Researcher: The target is the archaeal large ribosomal subunit protein eL30.

Target sequence: MDLNREIRQAVTTGKVILGPEKSLKSLKLGHAKSVILALNCSEAVRADIEHYAKLAGIPIHFYQGDSAELGLACGKPFLVSVMTVLDPGSSNILNIGGT

Starting nanobody, numbered sequentially along its chain: QVQLVESGGGLVQPGGSLRLSCAASGFTSSEFLKLVMGWFRQAPGQGLEAVAAIIVGDGKTYYADSVKGRFTISRDNSKNTLYLQMNSLRAEDTAVYYCAAGEAEITDFQDEDEYWGQGTLVTVSS

The predicted pose of the binder on its target:
């Protein structure tokens, strides 16, 4: 799986949230299907995301790059520390790490 | 009135070089230092591809694997200008190149939190 391709396909054909505050809200509301975190995501944000993802029973995946690299993978010219997938669209983004 | 204007595109032979510039107007010097800026490209019939990025404040750079060693991103903080030096150009580098900017301190994405130029065409052909 080319993760950068799947991230871009989810952004363009699916429904994603970029950023920690709206991502936390989507987790609390039960709308999120998975979460991707940049390696340099702050401890406070990561702790909150991990807490609510565990309660919602959804996986967290760590992108193997910092927030600038994840932003580039999303096709965005800003830092993305949290990417939350609501709808994978035509991507295979929900299949990170296999079965 | 934030505006990004690219220049420096054109026709070049394989193995040649071009330097792209992106003038960022409408930012104060302190605002410019807070940006992440980058170059993206789109070849005909293809999706948008990230080429390179720079965190303006600290100068950290990022490159797509396809351009590493050939392209260099840089900026001139006194001119609020972003550059892309493209060396050893190949036919597959043919694309419209876009300059883009976003504020590094933005915590959530909004459409108004990113700025895009209108693009400059680079054609690599003999």
């Amino acid at each position: 799986m080319d993760l950068n391709r799947e991230i871009r396909q989810a952004v363009t054909t699916g429904k994603v949230i970029l950023g920690p505050e709206k991502s936390l809200k989507s987790l609390k509301l039960g709308h999120a299907k998975s979460v991707i975190l940049a390696l340099n995501c702050s401890e406070a944000v990561r702790a909150d995301i991990e807490h609510y993802a565990k309660l919602a029973g959804i996986p967290i995946h760590f992108y193997q790059g910092d927030s600038a690299e994840l932003g580039l993978a999303c096709g965005k010219p800003f830092l993305v520390s949290v990417m939350t997938v609501l709808d994978p669209g035509s991507s295979n983004i929900l299949n990170i790490g296999g079965t | 009135q934030v505006q990004l204007v690219e220049s420096g595109g054109g026709l070049v032979q394989p193995g040649g070089s071009l330097r792209l510039s992106c003038a960022a107007s409408g930012f104060t010097s302190s605002e410019f230092l807070k940006l992440v800026m980058g170059w993206f490209r789109q070849a005909p019939g293809q999706g948008l591809e990230a080429v390179a990025a720079i965190i303006v404040g600290d100068g950290k750079t990022y490159y797509a694997d396809s351009v590493k060693g050939r392209f260099t991103i840089s900026r001139d903080n006194s001119k609020n200008t972003l550059y892309l030096q493209m060396n050893s150009l190949r036919a597959e580098d043919t694309a419209v190149y876009y300059c883009a900017a976003g504020e590094a301190e933005i915590t959530d994405f909004q459409d108004e939190d990113e700025y895009w130029g209108q693009g400059t065409l680079v054609t690599v052909s003999s």

Modeller: All the structures and binding outcomes here are computed, not measured.

Researcher: The first variant has G to S at position 102 and Q to V at position 110, both in the binder's CDR3 loop. G102 makes a backbone-to-backbone hydrogen bond with target P77, and Q110 grazes target K22. Is the pair beneficial?

Modeller: No, it is predicted to be detrimental. No reliable bound structure emerges, and the two effects cannot be separated. The starting design stays as the reference.

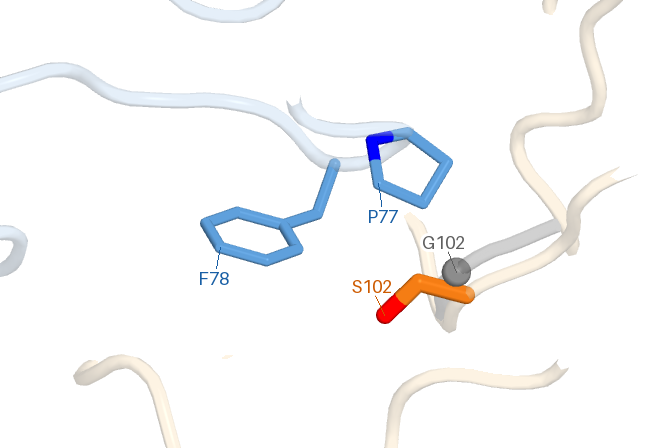
G to S at position 102 near target P77 and F78, with the old side chain gray, the new one orange and target residues blue. Here and below, any dashes link polar atoms that lie close in one sampled model; the text goes by what most predictions agree on, which may be fewer bonds.

Researcher: What does G to Y at position 102, the same backbone partner of target P77, do to affinity on its own?

Modeller: It lowers predicted affinity sharply. The tyrosine's placement is uncertain, so contacts do not explain the loss. The loop, with this particular sequence, may struggle to accommodate it.

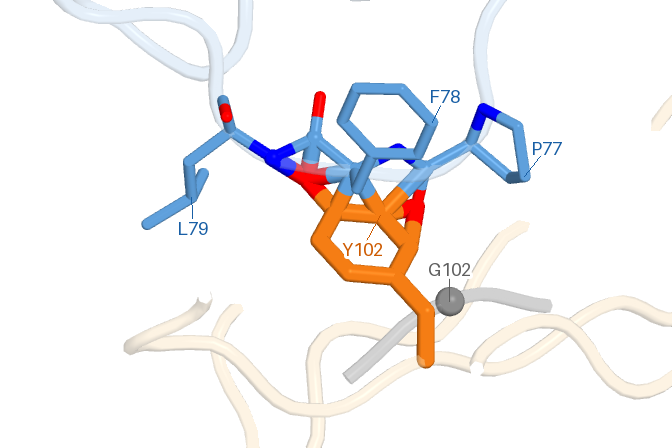
G to Y at position 102, with target P77, F78 and L79.

Researcher: A104 in CDR3 rests against target L79. What is the predicted consequence of A to W at position 104?

Modeller: Decline. No dependable pose results, but tryptophan's double ring may be too large for a site that holds alanine's methyl group.

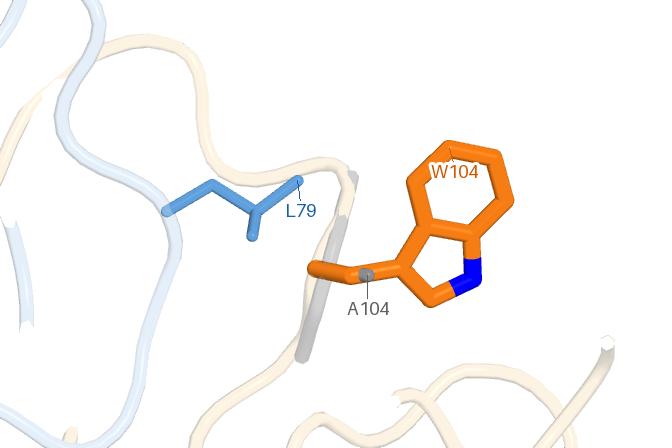
A to W at position 104, with target L79.

Researcher: Take A to I at position 100 with D to K at position 108, both in CDR3. A100 touches target P77. D108 lies against target E21 and K22, hydrogen-bonding to the latter's backbone. Is affinity enhanced over the reference?

Modeller: No, it is predicted to be greatly diminished, with the geometry unresolved. Lysine would remove the repulsion between D108 and the target's acidic E21, but its side chain cannot accept a hydrogen bond. Isoleucine might also crowd the proline. Either replacement could be responsible.

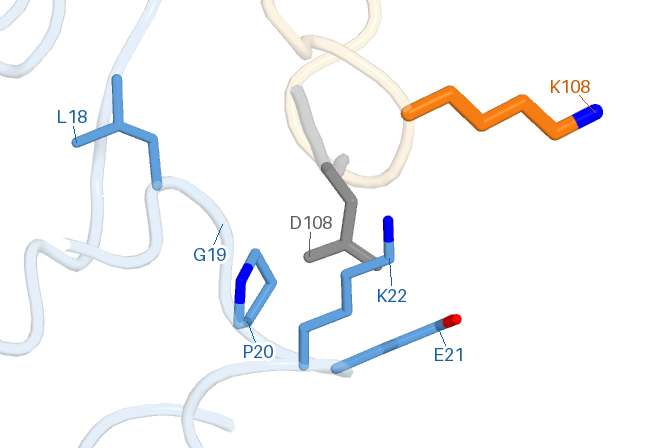
D to K at position 108, laid onto the reference pose near target E21 and K22.

Researcher: Consider G to L at position 102, beside target P77, with T to E at position 107, where CDR3 skims target G19, P20 and E21. Is binding left intact?

Modeller: No, modelled binding is severely impaired, and no trustworthy complex appears. The new glutamate could repel target E21, though its effect cannot be separated from the leucine's.

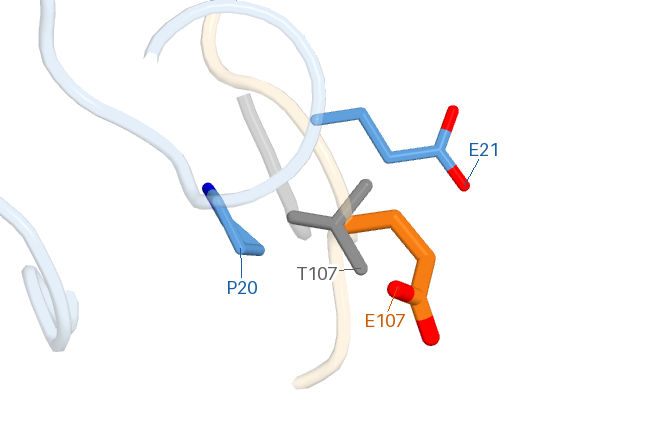
T to E at position 107, with target P20 and E21.

Researcher: Can A to N at position 100, where alanine meets target P77, be regarded as beneficial?

Modeller: No, it is computed to be detrimental. Asparagine still touches P77, but binder G102 loses its hydrogen bond to that proline, and binder E114 loses contact with target F78. A larger, polar group against the proline ring seems to disturb the neighbouring fit.

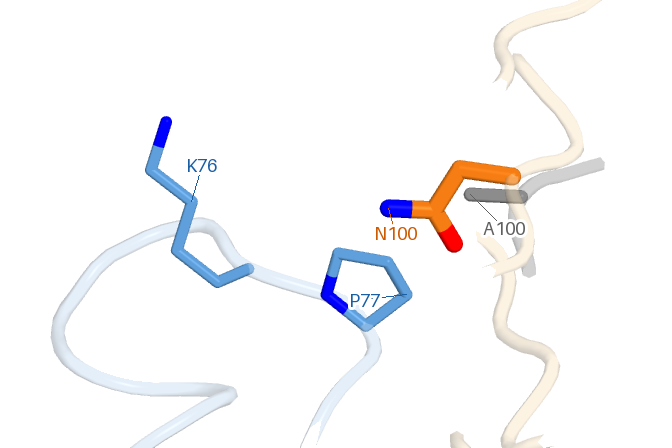
A to N at position 100, with target K76 and P77.

Researcher: What does A to Y at position 100 do to affinity, at that same contact with target P77?

Modeller: It lowers expected affinity substantially. There is no reliable structure to inspect, but the result suggests too little room for an aromatic ring.

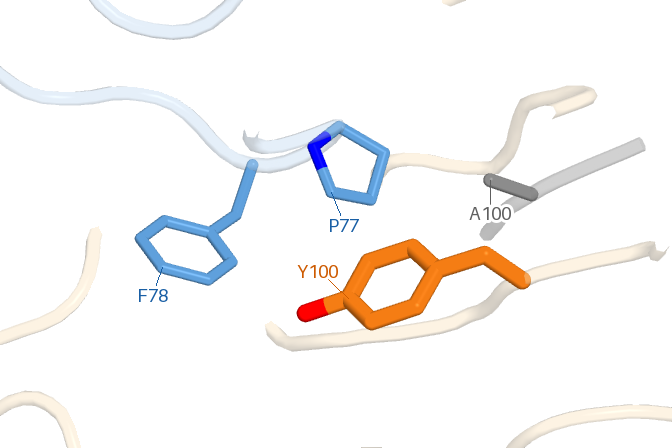
A to Y at position 100, with target P77 and F78.

Researcher: Now G to K at position 102 with F to Y at position 109. G102 bonds to target P77, while F109 in CDR3 nestles against target L18, K76 and F78. A verdict on the predicted consequence?

Modeller: Decline, and a steep one, leaving the bound arrangement uncertain. Burying either lysine's charge or tyrosine's hydroxyl against these largely nonpolar surfaces could be costly.

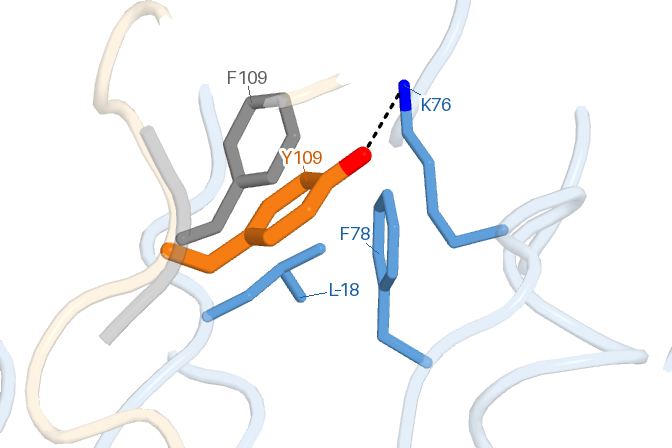
F to Y at position 109, with target L18, K76 and F78.

Researcher: Another CDR3 variant has E to D at position 103 and Q to T at position 110. E103 only brushes target F78, as Q110 does target K22. Is affinity enhanced over the reference?

Modeller: Yes, predicted affinity is enhanced, and this becomes the reference. D103 has no consistent target contact, and T110 lightly touches target K22 and F78. Elsewhere, binder I55 gains contact with target L79, and binder F109 with target L79 and V80. The shorter side chains may act indirectly by reshaping the loop, though neither can be credited alone.

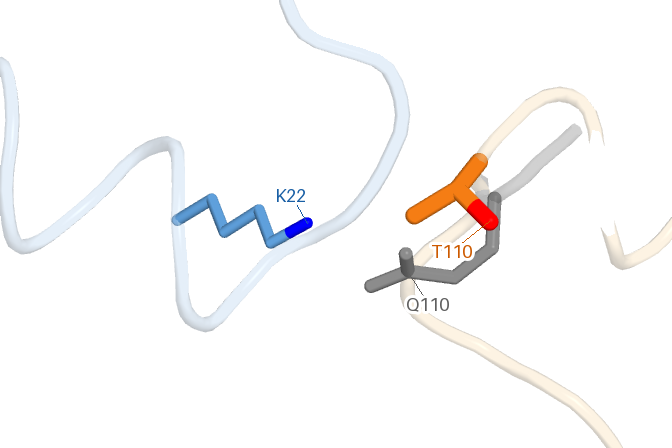
Q to T at position 110, with target K22.

Researcher: With D103 and T110 in place, G102 still bonds to the backbone of target P77. Does G to Y at position 102 leave binding intact?

Modeller: Yes, and it improves modelled binding, so Y102 joins the reference. Tyrosine lies against target P77 and F78, whose rings plausibly suit an aromatic partner. Binder F40 gains contact with target P77 and binder F109 with target K76, while binder I55, A104 and F109 ease away from target L79.

This same replacement is strongly unfavorable in the starting design. Its value therefore depends on the changes at 103 and 110, perhaps because they let the loop position the ring.

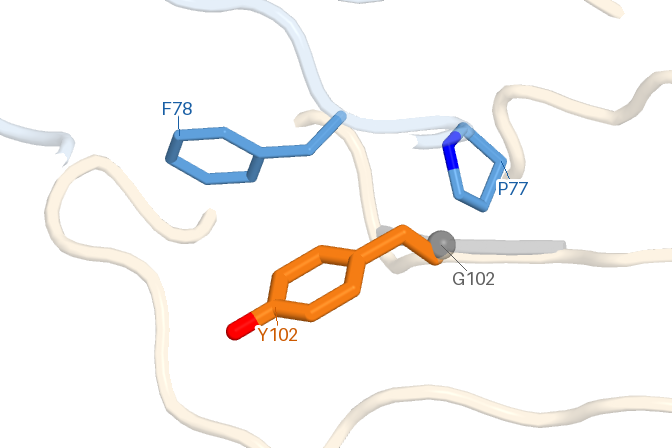
G to Y at position 102, with target P77 and F78.

Researcher: Take A to W at position 104 with D to L at position 108. A104 now just grazes target L79. D108 contacts target G19 and E21 and hydrogen-bonds to the backbone of E21 and K22. Is this beneficial?

Modeller: No, it is predicted to be highly detrimental, with no convincing pose. Aspartate suits exposed backbone amides near the start of a helix, and leucine cannot supply those bonds. Tryptophan's bulk could equally account for the loss.

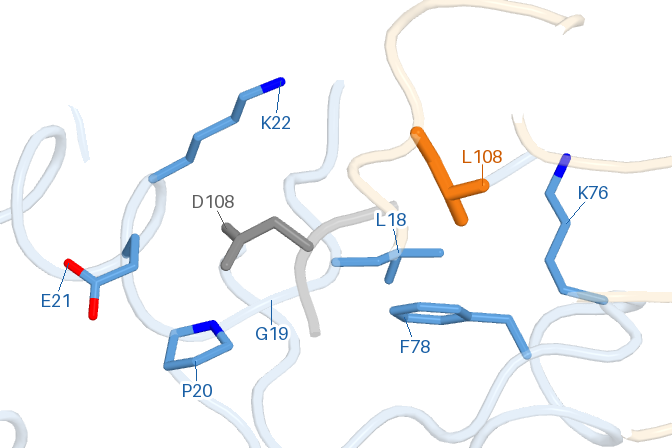
D to L at position 108, laid onto the reference pose near target G19, P20, E21 and K22.

Researcher: What do Y to V at position 102 and E to A at position 114 do to affinity? Y102 touches target P77 and F78. E114 in CDR3 touches P77 too, and forms a salt bridge with target K76.

Modeller: They lower computed affinity. Valine keeps only F78, and alanine scarcely reaches P77. Binder D111 takes over the salt bridge and binder W116 meets P77, but binder F109 loses its backbone hydrogen bond with target L18, among other losses. The substitute contacts apparently fail to compensate for the combined trimming.

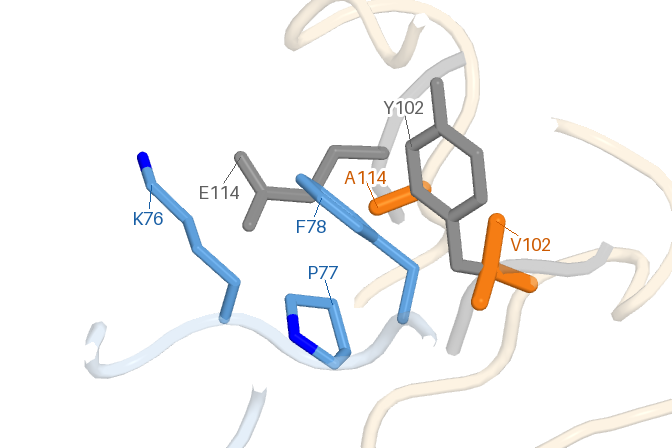
Y to V at position 102 and E to A at position 114, with target K76, P77 and F78.

Researcher: What is predicted for A to Y at position 104, at the edge of target L79?

Modeller: Decline, a large one. The complex is too uncertain to interpret, but alanine's light contact need not mean there is spare room.

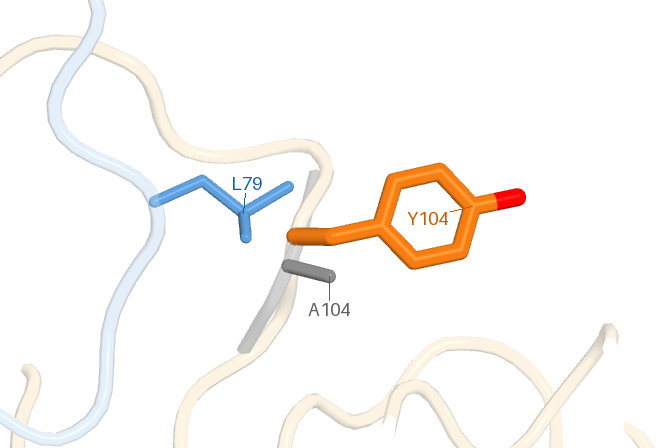
A to Y at position 104, with target L79.

Researcher: Does A to W at position 104 alone, again beside target L79, enhance affinity over this reference?

Modeller: No, expected affinity is greatly diminished, with no settled binding mode. Tryptophan is unfavorable in both backgrounds, suggesting that large rings here crowd the target or distort CDR3. Its earlier pairing with leucine therefore says little about position 108.

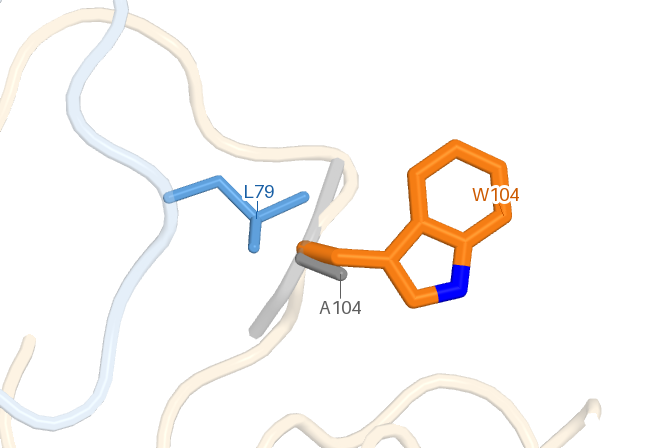
A to W at position 104, with target L79.

Researcher: Consider K to N at position 60 with A to V at position 100. K60 in CDR2 forms a salt bridge with target D66, and A100 sits against target P77. Is binding left intact?

Modeller: No, predicted binding is badly impaired, and the new contacts cannot be assigned. Neutral asparagine would forfeit the salt bridge, while branched valine may crowd the proline. Either or both could matter.

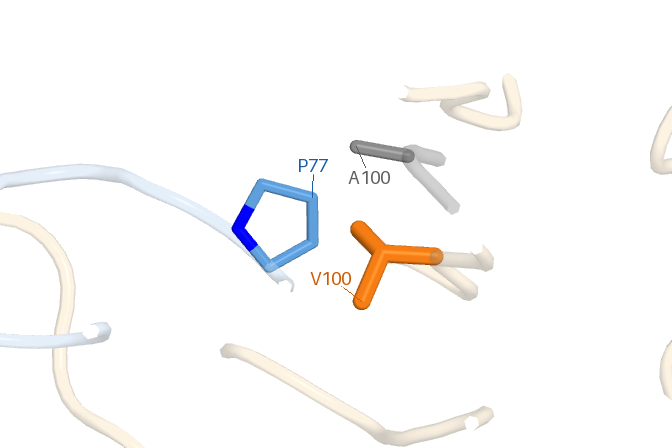
A to V at position 100, with target P77.

Researcher: Is F to P at position 109 beneficial? F109 contacts target L18, K76 and F78, and shares a backbone hydrogen bond with L18.

Modeller: No, it is modelled as detrimental. Proline still touches L18 and F78 and makes a backbone hydrogen bond to target K22, but loses the L18 bond and the K76 contact. Binder V36 and Y102 also part from target P77. Proline lacks both a backbone amide hydrogen and an aromatic ring, which may explain the poorer fit.

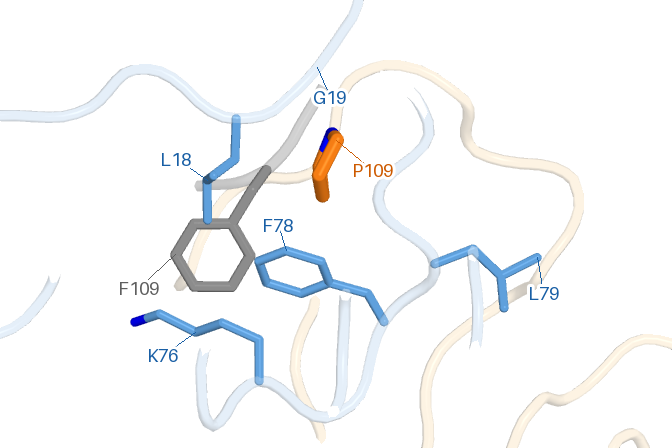
F to P at position 109, with target L18, K76 and F78.

Researcher: Which variant ranks best overall?

Modeller: The one with G to Y at position 102, E to D at position 103 and Q to T at position 110. Its predicted binding is far better than the starting design's, with moderate confidence in the interface.

Its sequence: QVQLVESGGGLVQPGGSLRLSCAASGFTSSEFLKLVMGWFRQAPGQGLEAVAAIIVGDGKTYYADSVKGRFTISRDNSKNTLYLQMNSLRAEDTAVYYCAAYDAEITDFTDEDEYWGQGTLVTVSS

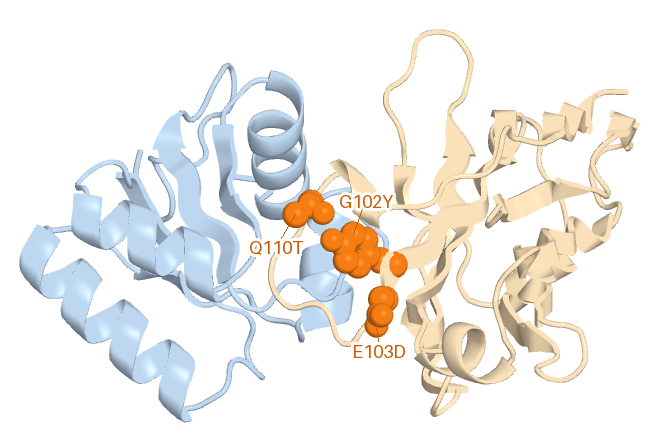
The whole final complex, with the target pale blue, the binder pale orange and side chains that differ from the start as orange spheres.

Researcher: What does this target want from a binder?

Modeller: The predictions favor nonpolar and aromatic contacts around target P77 and F78, supplied by binder V36, F40, a small A100, Y102 and F109. Tyrosine at 102 helps only in the loop carrying D103 and T110. Binder F109 also bonds to the backbone of target L18, while binder F40, A50 and A53 cover target L72.

Polar contacts surround this core, though none is tested alone. Binder K60 and Y62 meet target D66, binder E114 pairs with target K76, and binder D108 bonds to the backbone of target E21 and K22.

The predictions favor keeping those partners and avoiding larger side chains at binder position 100, bulky aromatics at 104 and proline at 109.